User: How can a small helical binder grip a surface where exposed aromatic and sulfur-containing side chains alternate with polar groups that need hydrogen-bond partners? The target is a corrinoid adenosyltransferase from Prevotellaceae.

Target sequence: MKLYTRHGDTGQTTLVGGKRVMKDDIRIAVCGDLDELNAHIGMLLSFGVPERELNVLIRVQQQLFHIGGELSNPDFAMPSHLTAADIAQLEQCVDTLQKETPEPETFVLPGGCTAAAESHVCRTVARRAERSIVAMSHEYRVEPLILQFINRLSDYFFVLALNLNFITSIDEKKLYITCK

Starting minibinder, 74 residues: GYENEEEREQAQRDAQYLFYEAAYEAAGEAKSDEEFLALMREAQEKYIEDFGLKEEDFNPTDDQILMLFDVFGQ

Computed backbone of the complex, before any changes:
């Protein structure tokens, strides 16, 4: 079997005579950003995290998959699978990690152990996905809980990165301002 | 009644949840839009039956189905 088909070479996903979308369609872009985030979560997991956070991240991966499905067809007129309880659960995960992690005194630079660095990558990719979803919301109906989830998810990755460096005894890289 | 409406909405959510998972699997198997449509129409019929839905309650268009192929395909 060939690994490629050349269907996307022209920037279109079009069937012959079909009414397909361009690859720069905002819905495609949003789904691509969510797929990238999900892949980076997979990489984060491969570097190792505590079992509690492993379970959280697997649930997040399933949630991101279904959010992608929902955003691919905003007109499919189905109730969102994402609930206020899902947001609250993620907030509880953030709060728990925050209580277990020393508060940084100054601005920290992304980095540290491999898992923490990848958690920071997940954070920034989540922030880009959020911007894409906001852009999509100008043209399509978007469930507000989705934006809340993605926004909170970036907070989770931030505190997770700090926690991973703490439990592995890696000092945070800090932005120091040199006074003269 | 209202209980029937709430039960129907939950059945729709459950069917759609499985439909997206079926779409992801089908996108890895299908070699053409026609094959993907056929697989997804089969999944649609199965979930309508399994969840006791009416066709009008779970009837994606061909364009909506093919959007899933675009999203989940390579």
């Amino acid at each position: 079997m060939k690994l490629y088909t050349r269907h996307g070479d022209t920037g279109q996903t079009t069937l012959v005579g079909g009414k397909r979308v361009m690859k720069d369609d905002i819905r495609i872009a949003v789904c691509g950003d969510l797929d990238e985030l999900n892949a980076h979560i997979g990489m984060l997991l491969s570097f190792g995290v505590p079992e509690r956070e492993l379970n959280v991240l697997i649930r997040v991966q399933q949630q991101l998959f279904h959010i992608g499905g929902e955003l691919s067809n905003p007109d499919f007129a189905m109730p969102s699978h994402l609930t206020a309880a899902d947001i609250a659960q993620l907030e509880q995960c953030v709060d728990t990690l925050q209580k277990e992690t020393p508060e940084p005194e100054t601005f920290v630079l992304p980095g540290g152990c491999t898992a923490a660095a990848e958690s920071h990558v997940c954070r920034t990719v989540a922030r880009r996905a959020e911007r894409s979803i906001v852009a999509m919301s100008h043209e399509y109906r978007v469930e507000p809980l989705i934006l809340q989830f993605i926004n909170r998810l970036s907070d989770y990755f931030f505190v997770l990165a700090l926690n991973l460096n703490f439990i592995t005894s890696i000092d945070e890289k800090k932005l120091y301002i040199t006074c003269k | 009644g209202y209980e029937n409406e709430e039960e129907r909405e939950q059945a729709q959510r459950d069917a759609q949840y499985l439909f997206y998972e079926a779409a992801y699997e089908a996108a890895g198997e299908a070699k053409s839009d026609e094959e993907f449509l056929a697989l997804m129409r089969e999944a649609q019929e199965k979930y309508i039956e399994d969840f006791g839905l009416k066709e009008e309650d779970f009837n994606p268009t061909d364009d909506q189905i093919l959007m899933l192929f675009d999203v989940f395909g390579q």

Model: It has to cover the greasy groups without stranding the polar ones. The binder's first helix lies along target Phe65, His66 and Met78, a loop meets target Phe76, and its third helix reaches target Thr13, Cys31 and Asn73. All structures and binding effects here come from evaluating computed models, not from measurements.

User: What does Y17F/D63P do? Binder Tyr17 hydrogen-bonds to target His66 and touches His81, while binder Asp63, in the third helix, has no steady partner.

Model: This step is expected to reduce affinity sharply, and no reliable binding pose emerges. Phenylalanine lacks the hydrogen-bonding hydroxyl, and proline may disturb the helix, so either edit could be responsible. The starting design remains the current lead.

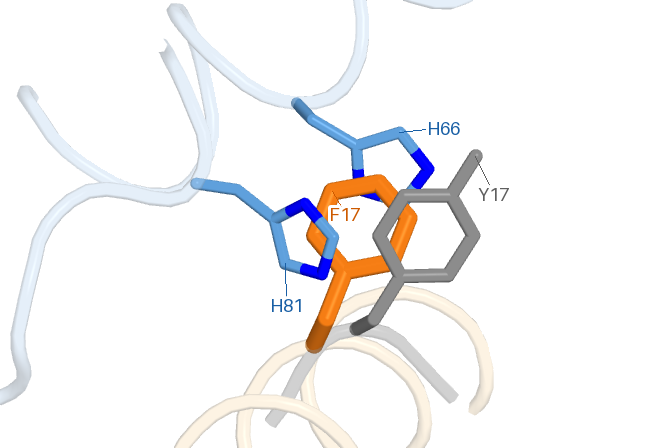
Y17F is overlaid on the earlier pose near target His66 and His81, with the old side chain gray, the new one orange and target residues blue. Dashes in these pictures mark polar contacts in a single prediction; the text goes by what most predictions agree on, which may be fewer bonds.

User: What about Q16M/F58M? Binder Gln16, in the first helix, touches target Met78, and binder Phe58, in the loop, touches Phe76 and Met78.

Model: The pair is expected to enhance affinity and becomes the current lead. Met16 reaches both target Phe76 and Met78, while Met58 has no steady contact in this model. A flexible, nonpolar side chain at 16 plausibly suits this greasy patch better than an amide, though neither edit is tested alone.

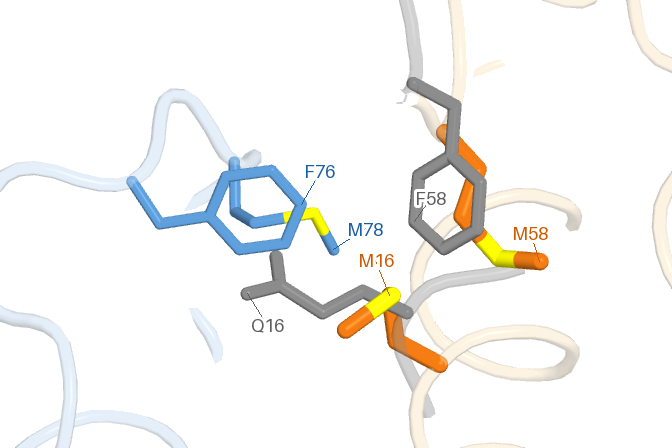
Q16M and F58M are shown with target Phe76 and Met78.

User: And Y20H/D70N? In the current lead, binder Tyr20 lies against target Phe65, His66 and Gly69, and binder Asp70 against target Val21.

Model: Enhanced affinity is expected, so both edits carry forward. His20 keeps Phe65 and Gly69, while Asn70 hydrogen-bonds to target Thr13 and touches Thr14. The pose shifts, bringing binder Asp63 against target Val16 and breaking a salt bridge between binder Asp33 and target Arg20. The smaller ring and neutral amide may together let the binder settle more comfortably.

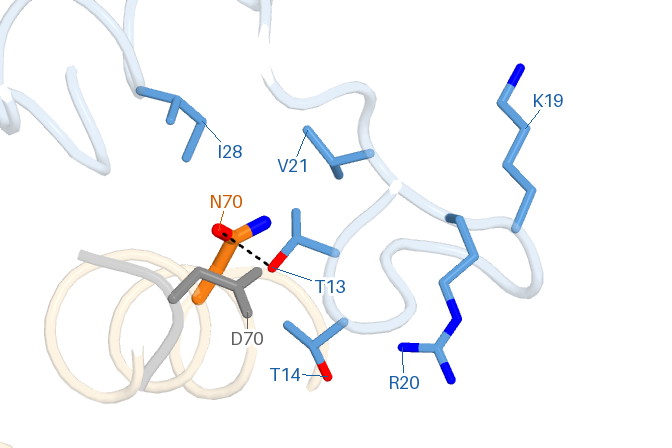
D70N is shown with nearby target residues including Thr13, Thr14 and Val21.

User: How does E21Q/V71E fare? Binder Glu21 touches target His66, and binder Val71, in the third helix, touches target Cys31 and Ser72.

Model: It is expected to reduce affinity greatly and is dropped. The complex has no dependable pose. A likely cause is the cost of stripping water from a carboxylate beside Cys31, although E21Q may contribute.

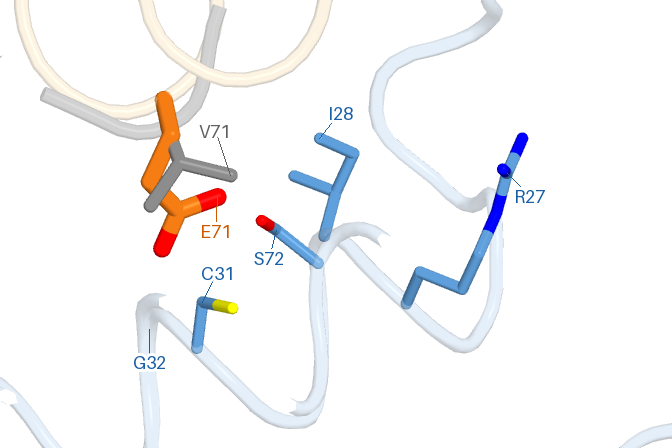
V71E is overlaid on the earlier pose near target Ile28, Cys31 and Ser72.

User: What happens with H20E/L68D? Binder His20 contacts target Phe65 and Gly69, while binder Leu68 only grazes Gly69, Ser72 and Asn73.

Model: A large reduction in affinity is expected, and the current lead stands. With no trustworthy pose, the reason is an inference: both edits put negative charge near a largely uncharged patch, and losing leucine may also weaken the binder's fold.

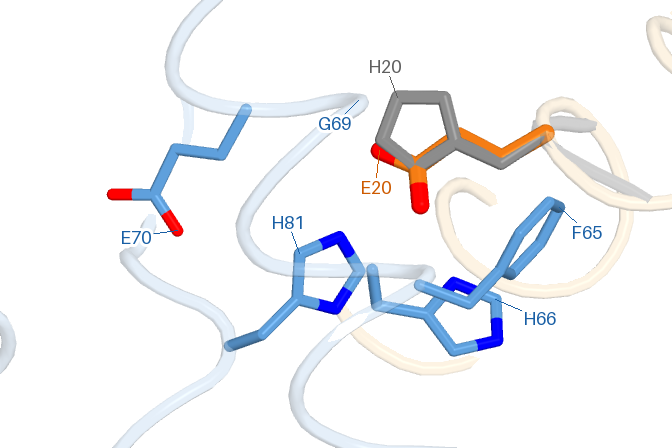
H20E is overlaid on the earlier pose near target Phe65, Gly69 and Glu70.

User: And Y17Q/M67N? Binder Tyr17 touches target His66 and His81, and binder Met67 spans target Arg27, Ile28, Ser72 and Asn73.

Model: Predicted affinity is about the same, so neither edit is kept. Gln17 retains both histidines and hydrogen-bonds to His81, while Asn67 keeps only Asn73, with a hydrogen bond. The new polar bonds may offset the lost nonpolar coverage.

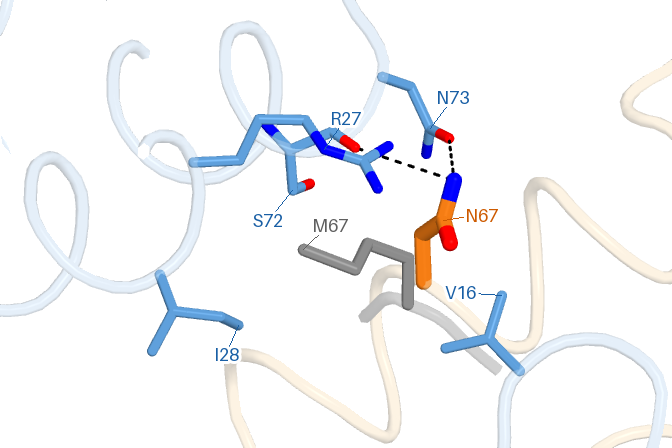
M67N is shown with target Arg27, Ile28, Ser72 and Asn73.

User: What about Y17N/D63L? Binder Tyr17 still meets those target histidines, and binder Asp63 rests against target Val16.

Model: This step is expected to reduce affinity severely and is discarded. No convincing pose forms. Since the design tolerates glutamine at 17, suspicion falls on losing Asp63, though asparagine is also a poor helix former.

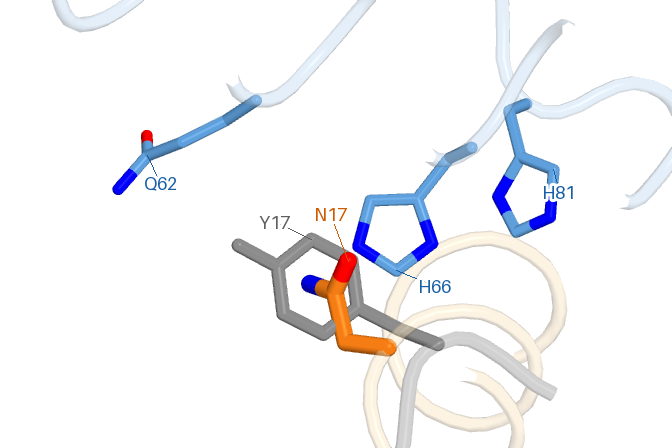
Y17N is overlaid on the earlier pose near target Gln62, His66 and His81.

User: What does Y17A/E55P do? Binder Tyr17 has the same partners, and binder Glu55, in the loop, has no lasting target contact.

Model: It is expected to enhance affinity and becomes the current lead. Ala17 touches only target His66, and Pro55 stays off the interface. Binder Glu21 gains a hydrogen bond to His66, and binder Arg13 reaches target Ser80 and Thr83. Alanine may steady the helix and make room for its neighbors, while proline may stiffen the loop.

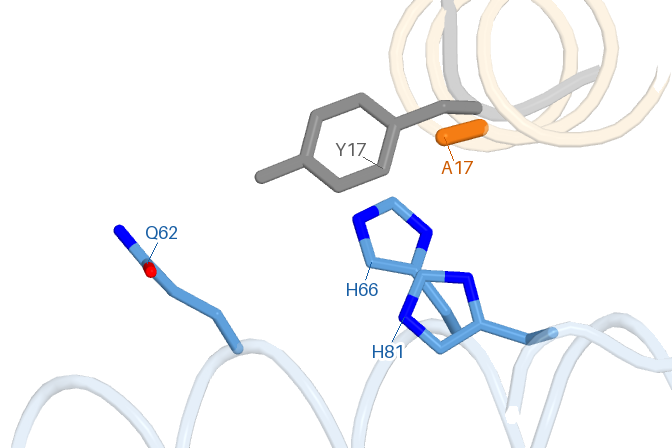
Y17A is shown with target Gln62, His66 and His81.

User: And M58L/P60L, in that loop? Binder Met58 now touches target Met78, and binder Pro60 touches target Phe76.

Model: Affinity is expected to hold steady, and the current lead stays. Leu60 keeps the Phe76 contact, while Leu58 merely brushes that ring. Elsewhere, binder Gln12 and His20 gain hydrogen bonds to the target backbone as binder Arg13 loses contacts, so the changes may cancel.

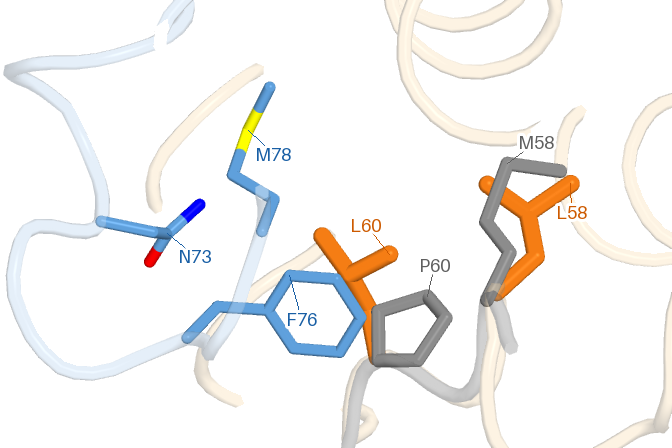
P60L and M58L are shown with target Asn73, Phe76 and Met78.

User: How about Y24F/N70E? Binder Tyr24 leans on target Phe65, and binder Asn70 hydrogen-bonds to target Thr13 and the Thr14 backbone.

Model: Little change in affinity is predicted, so the pair is set aside. Phe24 still meets Phe65, and Glu70 hydrogen-bonds to both threonines. Each replacement seems to preserve the useful feature, a ring at 24 and a hydrogen-bond acceptor at 70.

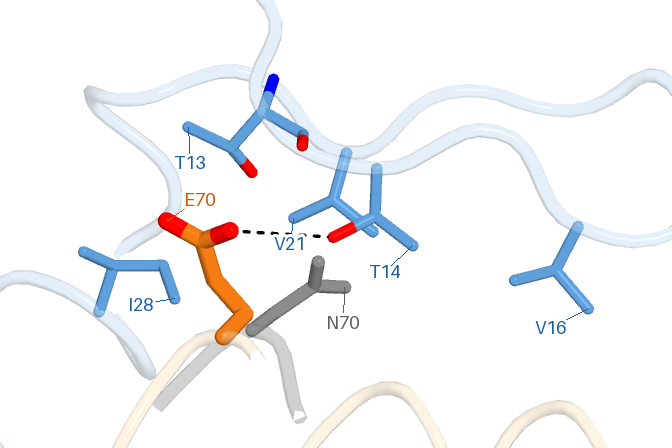
N70E is shown with target Thr13, Thr14 and Val16.

User: What of M58Y/D63V? Binder Met58 touches target Met78, while binder Asp63 touches target Val16 and now hydrogen-bonds to the Gly17 backbone.

Model: These edits are expected to reduce affinity greatly and are not kept. Tyr58 contacts target Phe76 and Met78, and Val63 keeps Val16 but loses the hydrogen bond. That loss is a plausible cause, though the bulky tyrosine could matter too.

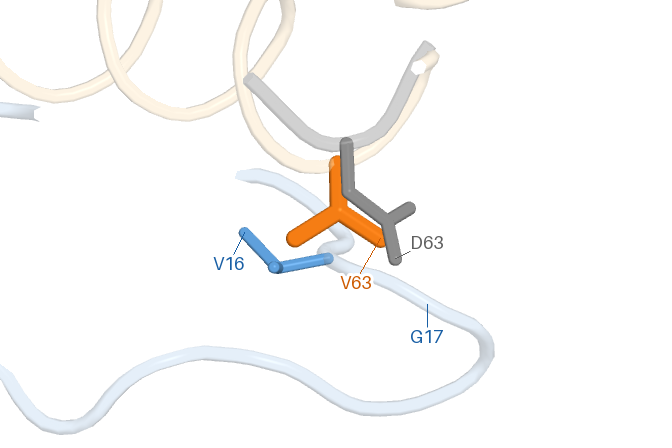
D63V is shown with target Val16 and Gly17.

User: And E9V/V71M? Binder Glu9, in the first helix, touches target Pro79, and binder Val71 sits against target Cys31 and Ser72.

Model: Expected affinity is essentially unchanged, as is the current lead. Val9 keeps Pro79, and Met71 adds target Arg27 and Ile28, while binder Met67 loses Ile28. A larger nonpolar residue apparently fits at 71, but may just redistribute the packing.

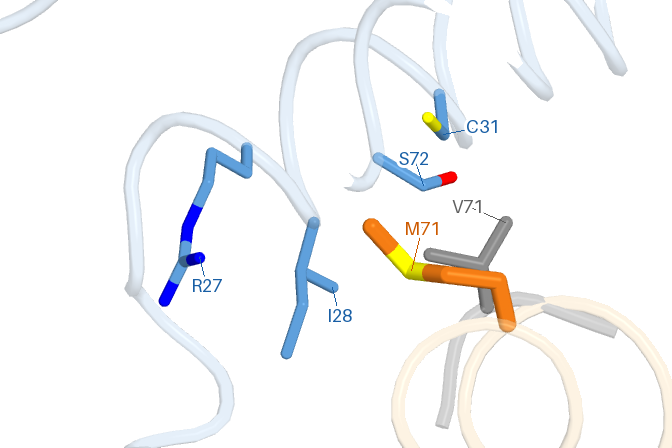
V71M is shown with target Arg27, Ile28, Cys31 and Ser72.

User: What about A22F/G73S? Neither binder Ala22, in the first helix, nor Gly73, near the chain's end, steadily contacts the target.

Model: The step is expected to leave affinity about level and is not adopted. Neither new side chain engages the target, which probably explains the result, although some contacts shuffle elsewhere.

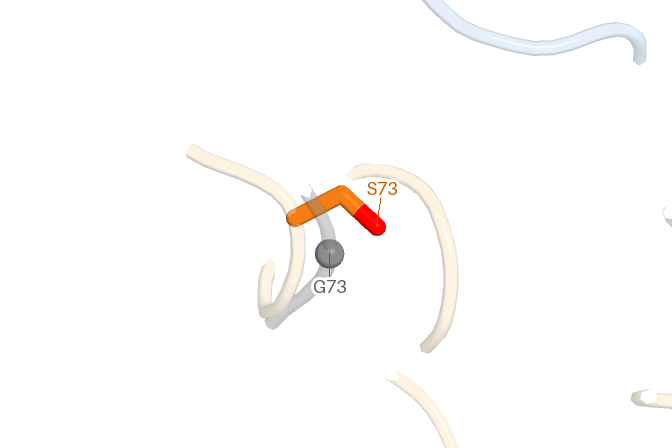
G73S is shown with no target residue close enough to draw.

User: How does E9F/M58Y fare? Binder Glu9 contacts target Pro79, and binder Met58 contacts target Met78.

Model: A steep reduction in affinity is expected, so the current lead stays. Phe9 keeps Pro79, and Tyr58 touches target Phe76 and Met78. However, binder Asp63 and Gln64 lose their hydrogen bonds to target Gly17 and Asp75, respectively. Added bulk may nudge the third helix out of place. Both steps containing Tyr58 fare badly, but neither isolates it.

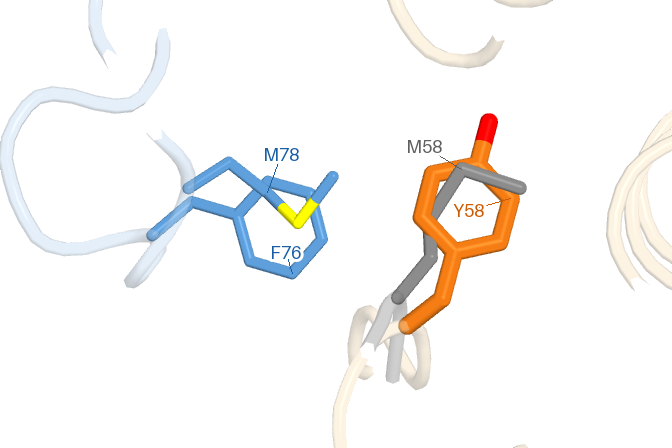
M58Y is shown with target Phe76 and Met78.

User: And Q12I/F69L? Binder Gln12 touches target Met78 and Pro79, and binder Phe69, in the third helix, touches target Thr14.

Model: No real shift in affinity is predicted, and the edits are left out. Ile12 keeps only Pro79, and Leu69 has no steady contact, suggesting that the lost contacts contribute little.

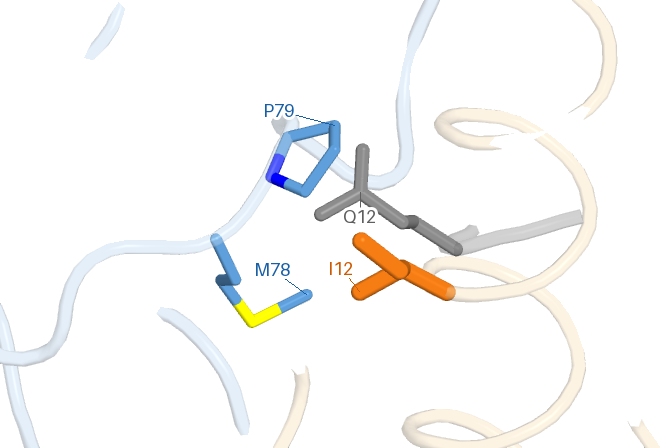
Q12I is shown with target Met78 and Pro79.

User: Which design is best overall?

Model: The one carrying Q16M/Y17A/Y20H/E55P/F58M/D70N, which together are expected to enhance affinity greatly over the start. Its interface is modelled with confidence.

Final sequence: GYENEEEREQAQRDAMALFHEAAYEAAGEAKSDEEFLALMREAQEKYIEDFGLKPEDMNPTDDQILMLFNVFGQ

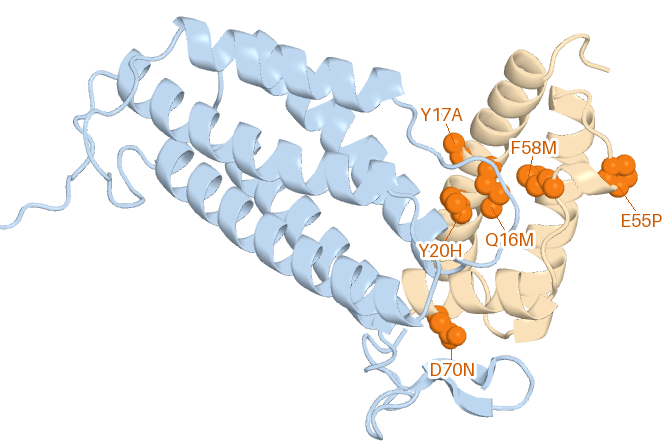
The final complex shows the target in pale blue and the binder in pale orange, with side chains that differ from the start as orange spheres.

User: What does this target want from a binder?

Model: Along the binder's first helix, the predictions favor methionine at 16 against target Phe76 and Met78, and rings at 20 and 24 against target Phe65. They also favor a small residue at 17, with binder Glu21 bonding to target His66 and binder Arg13 reaching target Ser80.

In the third helix, they favor Asp63 beside target Val16 and Gly17, Gln64 bonding to target Asn73 and Asp75, a hydrogen-bonding side chain at 70 for target Thr13 and Thr14, and valine or methionine at 71 against target Cys31. In the binder's loop, methionine or leucine suits 58.

They disfavor acidic residues at binder positions 20, 68 and 71, nonpolar replacements for Asp63, and tyrosine at 58. Because the edits come in pairs, each single-position preference remains an inference.